# A nanobody against NADPH-dependent 7-cyano-7-deazaguanine reductase

The surface covered by this nanobody was made mostly of loops. It took in a short turn between strand segments, a neighbouring loop that led into a helix, and the tip of the target's N-terminal tail. The target was NADPH-dependent 7-cyano-7-deazaguanine reductase from a Planctomycetota bacterium, possibly just one domain of it.

Target sequence: MPTDPAPSHDSLETFPNPRPGREFDIVIEAPEFTCVCPKTGHPDFATIRLTYTPDEKCVELKAYKLYIHAWRNVGIFHEAVTNKIADDLIAALEPVRLKLEGLFHAHGGITTSVIVNYDHNA

Starting nanobody (VHH) sequence: QVQLVESGGGLVQAGGSLRLSCAASGIDLDDTMAAWYRQDPGKQRALVARIFMLGSTEYDDSVKGRFTISRDNAKNTVHLQMNSLKPEDTAVYYCNARDAYIGEDYWGQGTQVTVSS

A model of the two together, with the target as the first chain:
Amino acid sequence: MPTDPAPSHDSLETFPNPRPGREFDIVIEAPEFTCVCPKTGHPDFATIRLTYTPDEKCVELKAYKLYIHAWRNVGIFHEAVTNKIADDLIAALEPVRLKLEGLFHAHGGITTSVIVNYDHNA
Amino acid sequence: QVQLVESGGGLVQAGGSLRLSCAASGIDLDDTMAAWYRQDPGKQRALVARIFMLGSTEYDDSVKGRFTISRDNAKNTVHLQMNSLKPEDTAVYYCNARDAYIGEDYWGQGTQVTVSS
């Protein structure tokens, strides 16, 4: 079946942070993100850039790739999808800090960038 | 509260037709994408048809040419016209509405469609 409901944080498999006690950032880019324009049904394209400071957990990259791909047939506006991806990652990873950037390609002559910042202690 | 209520399911012989209806309250379907999903026993729900905010439509390949999704914004309803029904079309059908601005999904309780040979 080609189209399912939006993915959830349950699909984001994690593994233990290999260097507890050291603060470091992980940057993961997904340059081929696709979702569907809710108005027209045409594809929207973006780069999703995840930057996070892990606490106890790191995201498993095969699971992340499949999670990102699962959006390809989901109709949703740029602001909503970027926030939902951020929320799912925050729930799965429980990071010290996280930044999620939705860098959407031009649509009608306008590009949109949506940036979500999270800090556990804020 | 948002509520979606499906109707129009039932038992029909192969080759027959059914028209499913979904009445929405607590949400304006103008602000949504509407869809019909089906669920087979023991499986995940799968998209059958959807209608985008500006009226374009998308169908699963197995129902193209037989099923038609439509929306009546004045009555706040969405419909699925199901023609040339096959036993394989037997499933529970669910109405879905998604508020595309916030990404929130709403679901009906489902209506059974049974197609006998």

Nothing was measured experimentally, so every structure and binding effect here is a computational prediction. Residues are numbered sequentially along each chain, without an antibody numbering scheme.

In the starting model, the binder's CDR2 loop lay along the target's turn, from Val36 to Gly41, while CDR3 met the target's Gly75, Phe77 and Lys84. Met33 in the binder's CDR1 reached both regions, and the framework touched the tail. A script chose the edits, and each variant was built on the best design so far and compared with it.

## CDR2 and the target's turn

Computationally, the binder carrying Phe52→Met bound less favorably than the best design so far, which was the starting design. The phenylalanine had rested against the target's Val36, Pro38, Thr40 and Gly41. The methionine variant gave no reliable pose, so its contacts could not be read. Methionine is also hydrophobic, but a flexible chain may be a poor substitute for a flat ring laid across a turn.

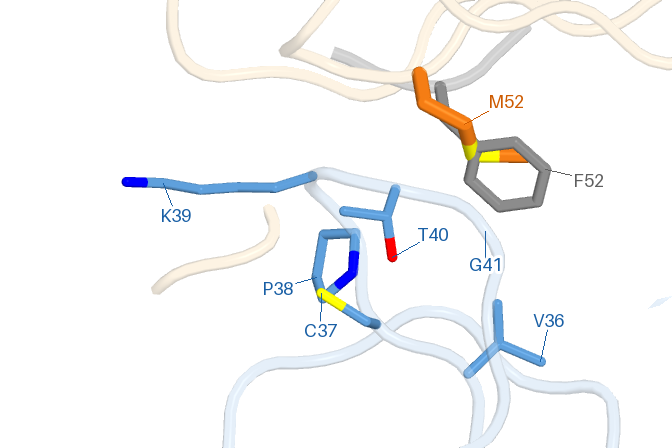
Phe52→Met is shown with the old side chain in gray, the new one in orange and the target's Val36 to Gly41 in blue. Here and below, any dashes link polar atoms that lie close in one sampled model; the description keeps to bonds found in a majority of the models.

With Ser56→His in place, the target was predicted to be engaged about as well as by the best design so far. The serine in CDR2 had made a hydrogen bond to the backbone of the target's Thr40, whereas histidine simply leaned against that residue. Either the bond was worth little or the new contact made up for it. A tie did not displace the best design so far, so serine stayed.

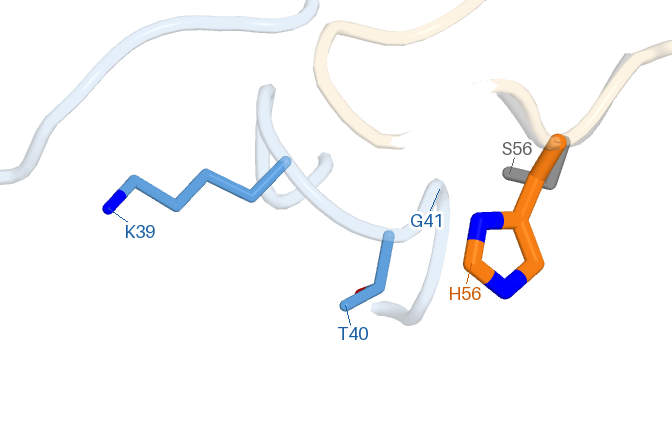
Ser56→His is shown beside the target's Lys39, Thr40 and Gly41.

Phe52→Thr, compared with the best design so far, produced looser predicted binding. Again the model could not place the binder with confidence. Threonine is short, branched and partly polar, and it probably could not cover the stretch from the target's Val36 to Gly41 as the ring had.

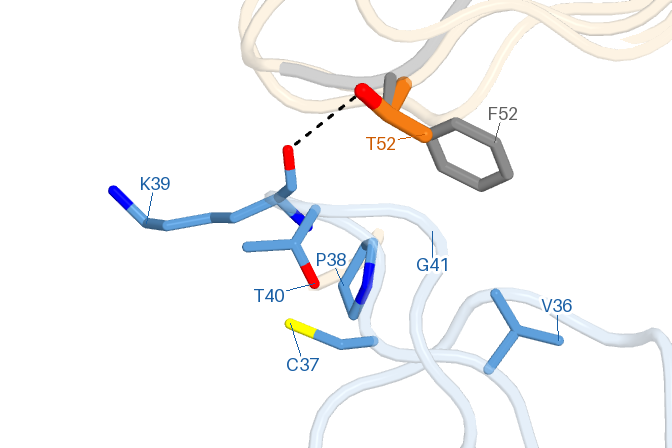
Phe52→Thr is shown with the target's turn, Val36 to Gly41.

In the calculations, the Leu54→Ser variant bound less well than the best design so far. This CDR2 leucine had held the target's Lys39 through both a backbone-to-backbone hydrogen bond and nonbonded contact, and no dependable pose emerged with serine. Serine has the same backbone groups, so the likelier loss was the leucine side chain. Lysine has a long hydrocarbon stem beneath its charge, which makes it a reasonable partner for a nonpolar residue.

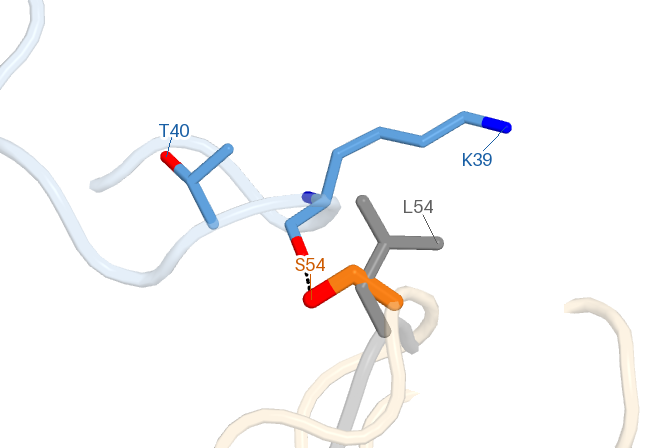
Leu54→Ser is shown next to the target's Lys39 and Thr40.

With Met53→Leu in CDR2, the modelled binder engaged the target worse than the best design so far. Both residues made a backbone-to-backbone hydrogen bond with the target's Pro38, and both nestled against its Pro38, Lys39 and Phe77. The contacts therefore did not explain the result. One possibility is that the unbranched methionine fitted between the turn and the neighbouring loop more comfortably than the forked leucine.

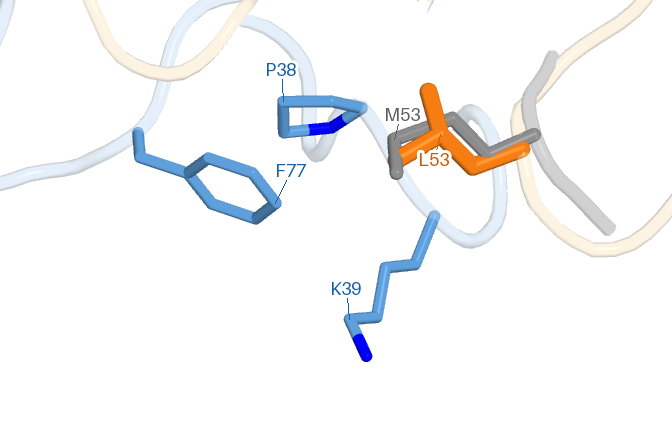
Met53→Leu is shown among the target's Pro38, Lys39 and Phe77.

Phe52→Pro produced far looser predicted binding than the best design so far, and left no trustworthy pose. Proline removed the aromatic ring that had covered the target's turn. It also restricts the backbone and lacks an amide hydrogen, so it may have distorted CDR2 just ahead of the binder's Met53 and Leu54, whose backbones had bonded to the target.

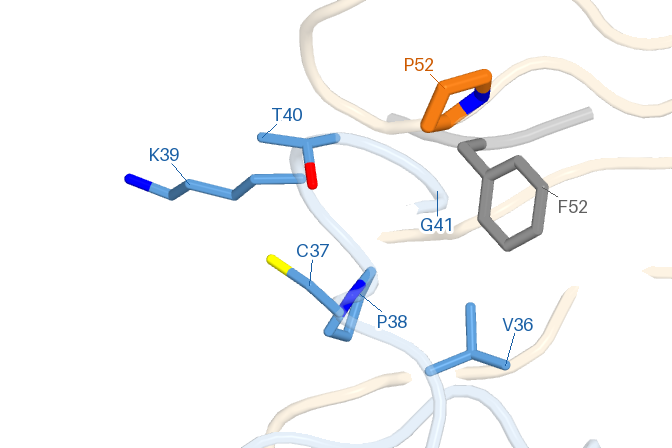
Phe52→Pro is shown against the target's residues Val36 to Gly41.

## CDR3 and CDR2 across the two target loops

The binder carrying Ala100→Lys was computed to bind less favorably than the best design so far, still the starting design. This CDR3 alanine had been tucked against the target's Pro38 and Phe77, with a backbone-to-backbone hydrogen bond to Phe77. Lysine still touched Phe77 but lost both the bond and the Pro38 contact, and the binder's adjacent Tyr101 came away from Phe77 too. A long, charged side chain seemed to have pushed the loop out of a snug, nonpolar site.

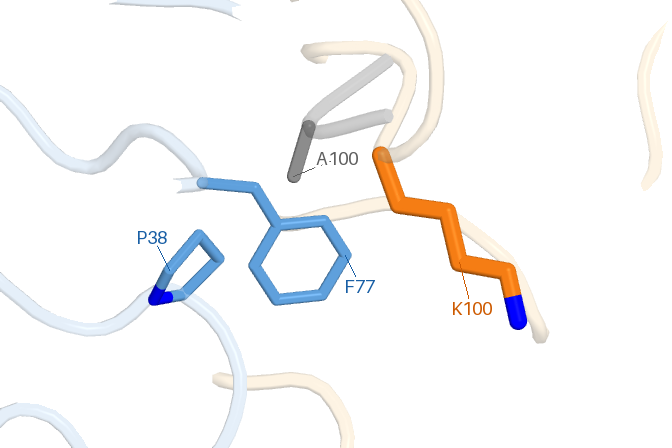
Ala100→Lys is shown with the target's Pro38 and Phe77.

With Ser56→Asn in CDR2, predicted engagement of the target matched that of the best design so far, and serine was again retained. Like histidine, asparagine exchanged the hydrogen bond to the backbone of the target's Thr40 for simple contact with that residue. The two results suggested that this position accepted polar side chains of different sizes and did not depend on that bond.

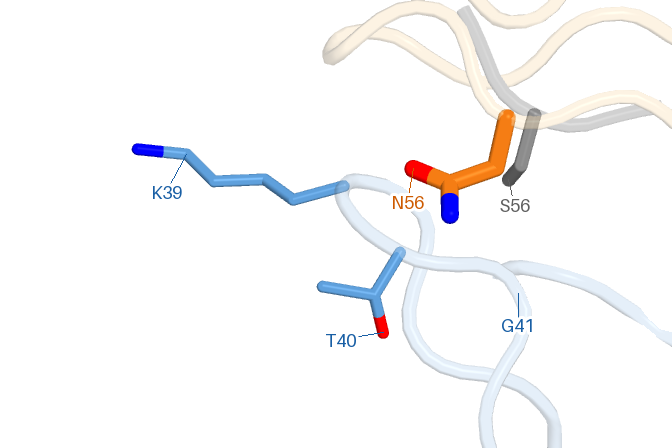
Ser56→Asn is shown near the target's Lys39, Thr40 and Gly41.

Ile102→Val in CDR3 gave predicted binding about equivalent to that of the best design so far, and was not kept. Isoleucine had only grazed the target's Ala80 and Lys84, both in a helix, and valine brushed Ala80 alone. Trimming one carbon from a residue so loosely involved apparently cost little.

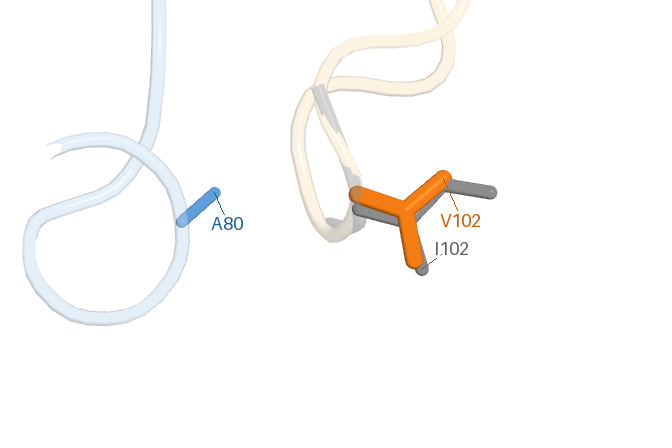
Ile102→Val is shown beside the target's Ala80.

Computationally, the Ala100→Ile variant bound far less favorably than the best design so far. No credible pose replaced the one in which alanine had met the target's Pro38 and Phe77. Isoleucine is nonpolar, so charge could not be the common problem with lysine. Both were larger than alanine, which pointed to a lack of room where the binder's backbone approached Phe77. Isoleucine branches right beside the backbone and may have been especially hard to accommodate.

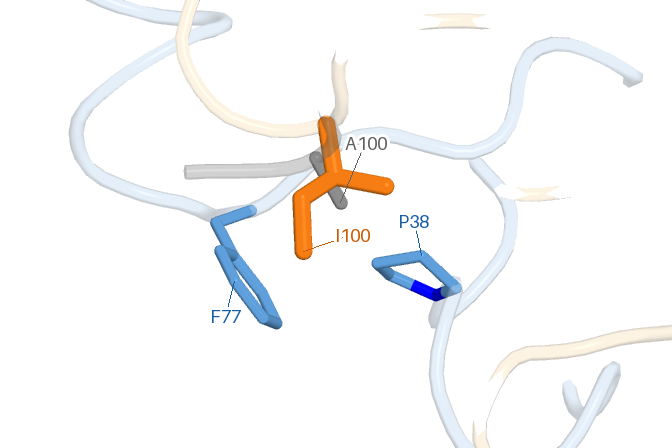
Ala100→Ile is shown next to the target's Pro38 and Phe77.

With Ile102→Trp in place, the target was engaged worse in the model than by the best design so far. Despite its size, tryptophan made only glancing contact with the target's Ala80, much as isoleucine had. Elsewhere, the binder's Arg50 lost its hydrogen bond to the backbone of the target's Asn73, and the binder's Arg98 lost its bond to the backbone of the target's Gly75. Since the smaller valine had been tolerated, the bulky ring may have shifted how the binder sat without adding useful contact.

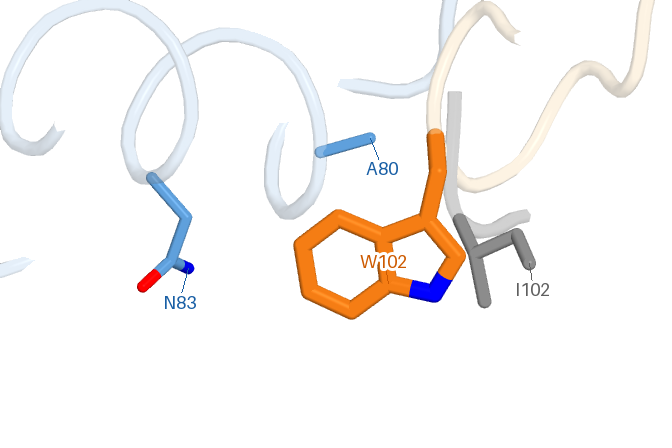
Ile102→Trp is shown with the target's Ala80 and Asn83.

Back in CDR2, Phe52→Asp produced much weaker predicted binding than the best design so far. The model offered no reliable placement for this variant. Aspartate would put a short, charged group, which is costly to strip of water, where the ring had covered the target's Val36 and Pro38. Every replacement tried here had fared worse, consistent with a need for a broad nonpolar face.

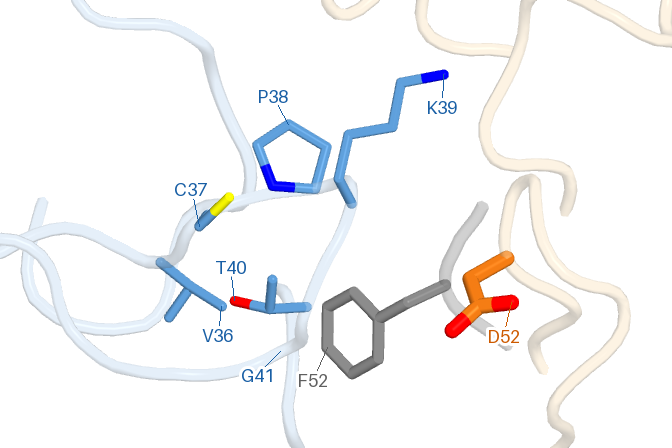
Phe52→Asp is shown alongside the target's Val36 to Gly41.

## Around the target's Gly75

The binder carrying Arg98→Ala was predicted to bind more favorably than the best design so far. The CDR3 arginine had made a hydrogen bond to the backbone of the target's Gly75, while alanine made no lasting contact with the target, so the contacts alone did not account for the gain. Confining a long, flexible side chain and partly burying its charge may have cost more than the bond repaid. This also cast doubt on the loss of that bond as the reason Ile102→Trp had fared worse. The edit was carried forward.

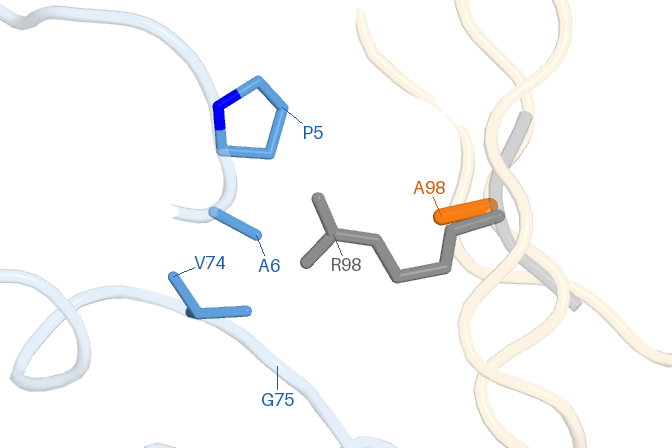
Arg98→Ala is shown with the target's Pro5, Ala6, Val74 and Gly75.

With Met33→Ile added in CDR1, the target was predicted to be engaged better than by the best design so far, which now contained Ala98. Isoleucine lay against the target's Pro38 and Gly75 just as methionine had, so no new partner explained the difference. A more rigid hydrophobic side chain may have filled the space with less loss of freedom on binding. This edit was also kept, though it had been tried only alongside Ala98.

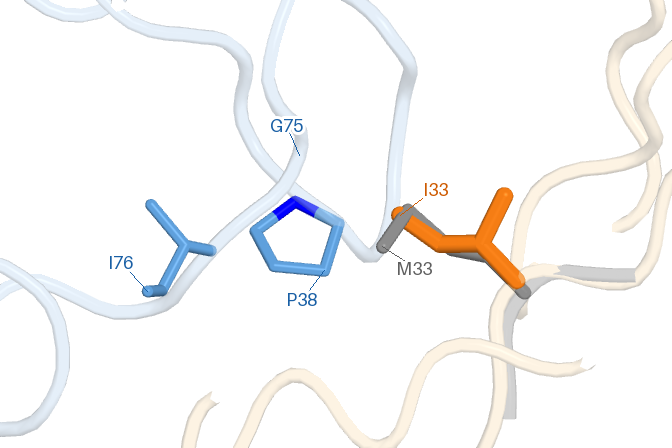
Met33→Ile is shown near the target's Pro38, Gly75 and Ile76.

## CDR3 beside the target's Lys84 and Phe77

Gly103→Leu produced looser predicted binding than the best design so far, now carrying Ile33 and Ala98. The glycine backbone had made a hydrogen bond to the target's Lys84. Leucine lost that bond while reaching the target's Ala6, Trp71, Ile76 and Lys84, so touching more of the target did not help. Glycine can adopt backbone shapes that other residues resist, and CDR3 may have relied on this to present its backbone to the lysine.

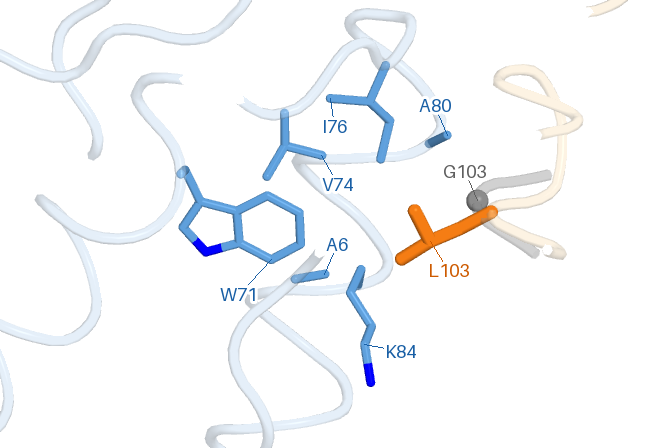
Gly103→Leu is shown among the target's Ala6, Trp71, Val74, Ile76, Ala80 and Lys84.

Computationally, the binder carrying Tyr101→Asn bound less favorably than the best design so far. Tyrosine and asparagine both touched the target's Phe77, so the partner was unchanged. A small polar amide probably offered that ring a poorer surface than another aromatic ring had.

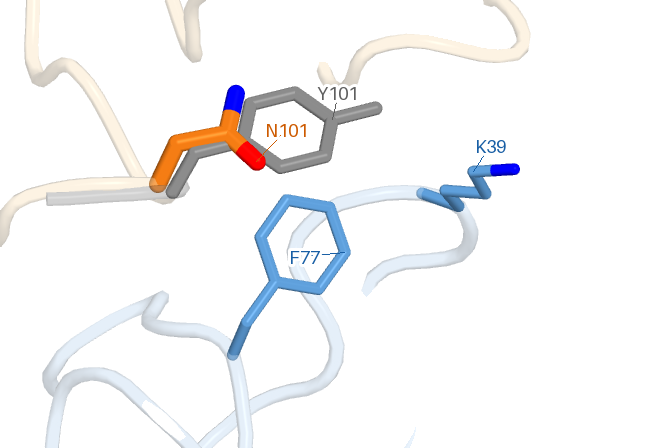
Tyr101→Asn is shown beside the target's Lys39 and Phe77.

## The interface as a whole

The best design overall carried Met33→Ile/Arg98→Ala. Its predicted binding was far better than that of the starting design, although the modelled interface was only moderately confident.

Final nanobody sequence: QVQLVESGGGLVQAGGSLRLSCAASGIDLDDTIAAWYRQDPGKQRALVARIFMLGSTEYDDSVKGRFTISRDNAKNTVHLQMNSLKPEDTAVYYCNAADAYIGEDYWGQGTQVTVSS

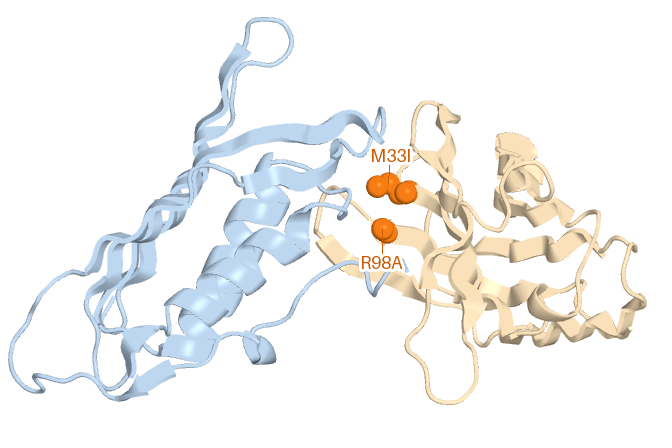
The whole final complex is shown with the target in pale blue, the binder in pale orange and the side chains that differ from the start as orange spheres.

The predictions favored a binder that covered the target's Pro38, Lys39 and Phe77 with well-fitted, largely nonpolar side chains. In CDR2, that meant an aromatic ring at position 52, methionine over leucine at 53 and leucine over serine at 54, with the backbones of the latter two bonded to the target's turn. In CDR1, isoleucine was preferred to methionine at 33. In CDR3, the favored residues were a small alanine at 100, an aromatic tyrosine at 101 against the target's Phe77, and glycine at 103 with its backbone bonded to the target's Lys84. The binder's Arg50 kept its bond to the target's Asn73 but was never varied.

The binder's position 56 tolerated the polar alternatives tried, and 102 accepted a slightly smaller hydrophobic residue. The predictions argued against replacing the ring at 52, adding bulk at 100, 102 or 103, and keeping arginine at 98, where alanine did better without any steady hold on the target.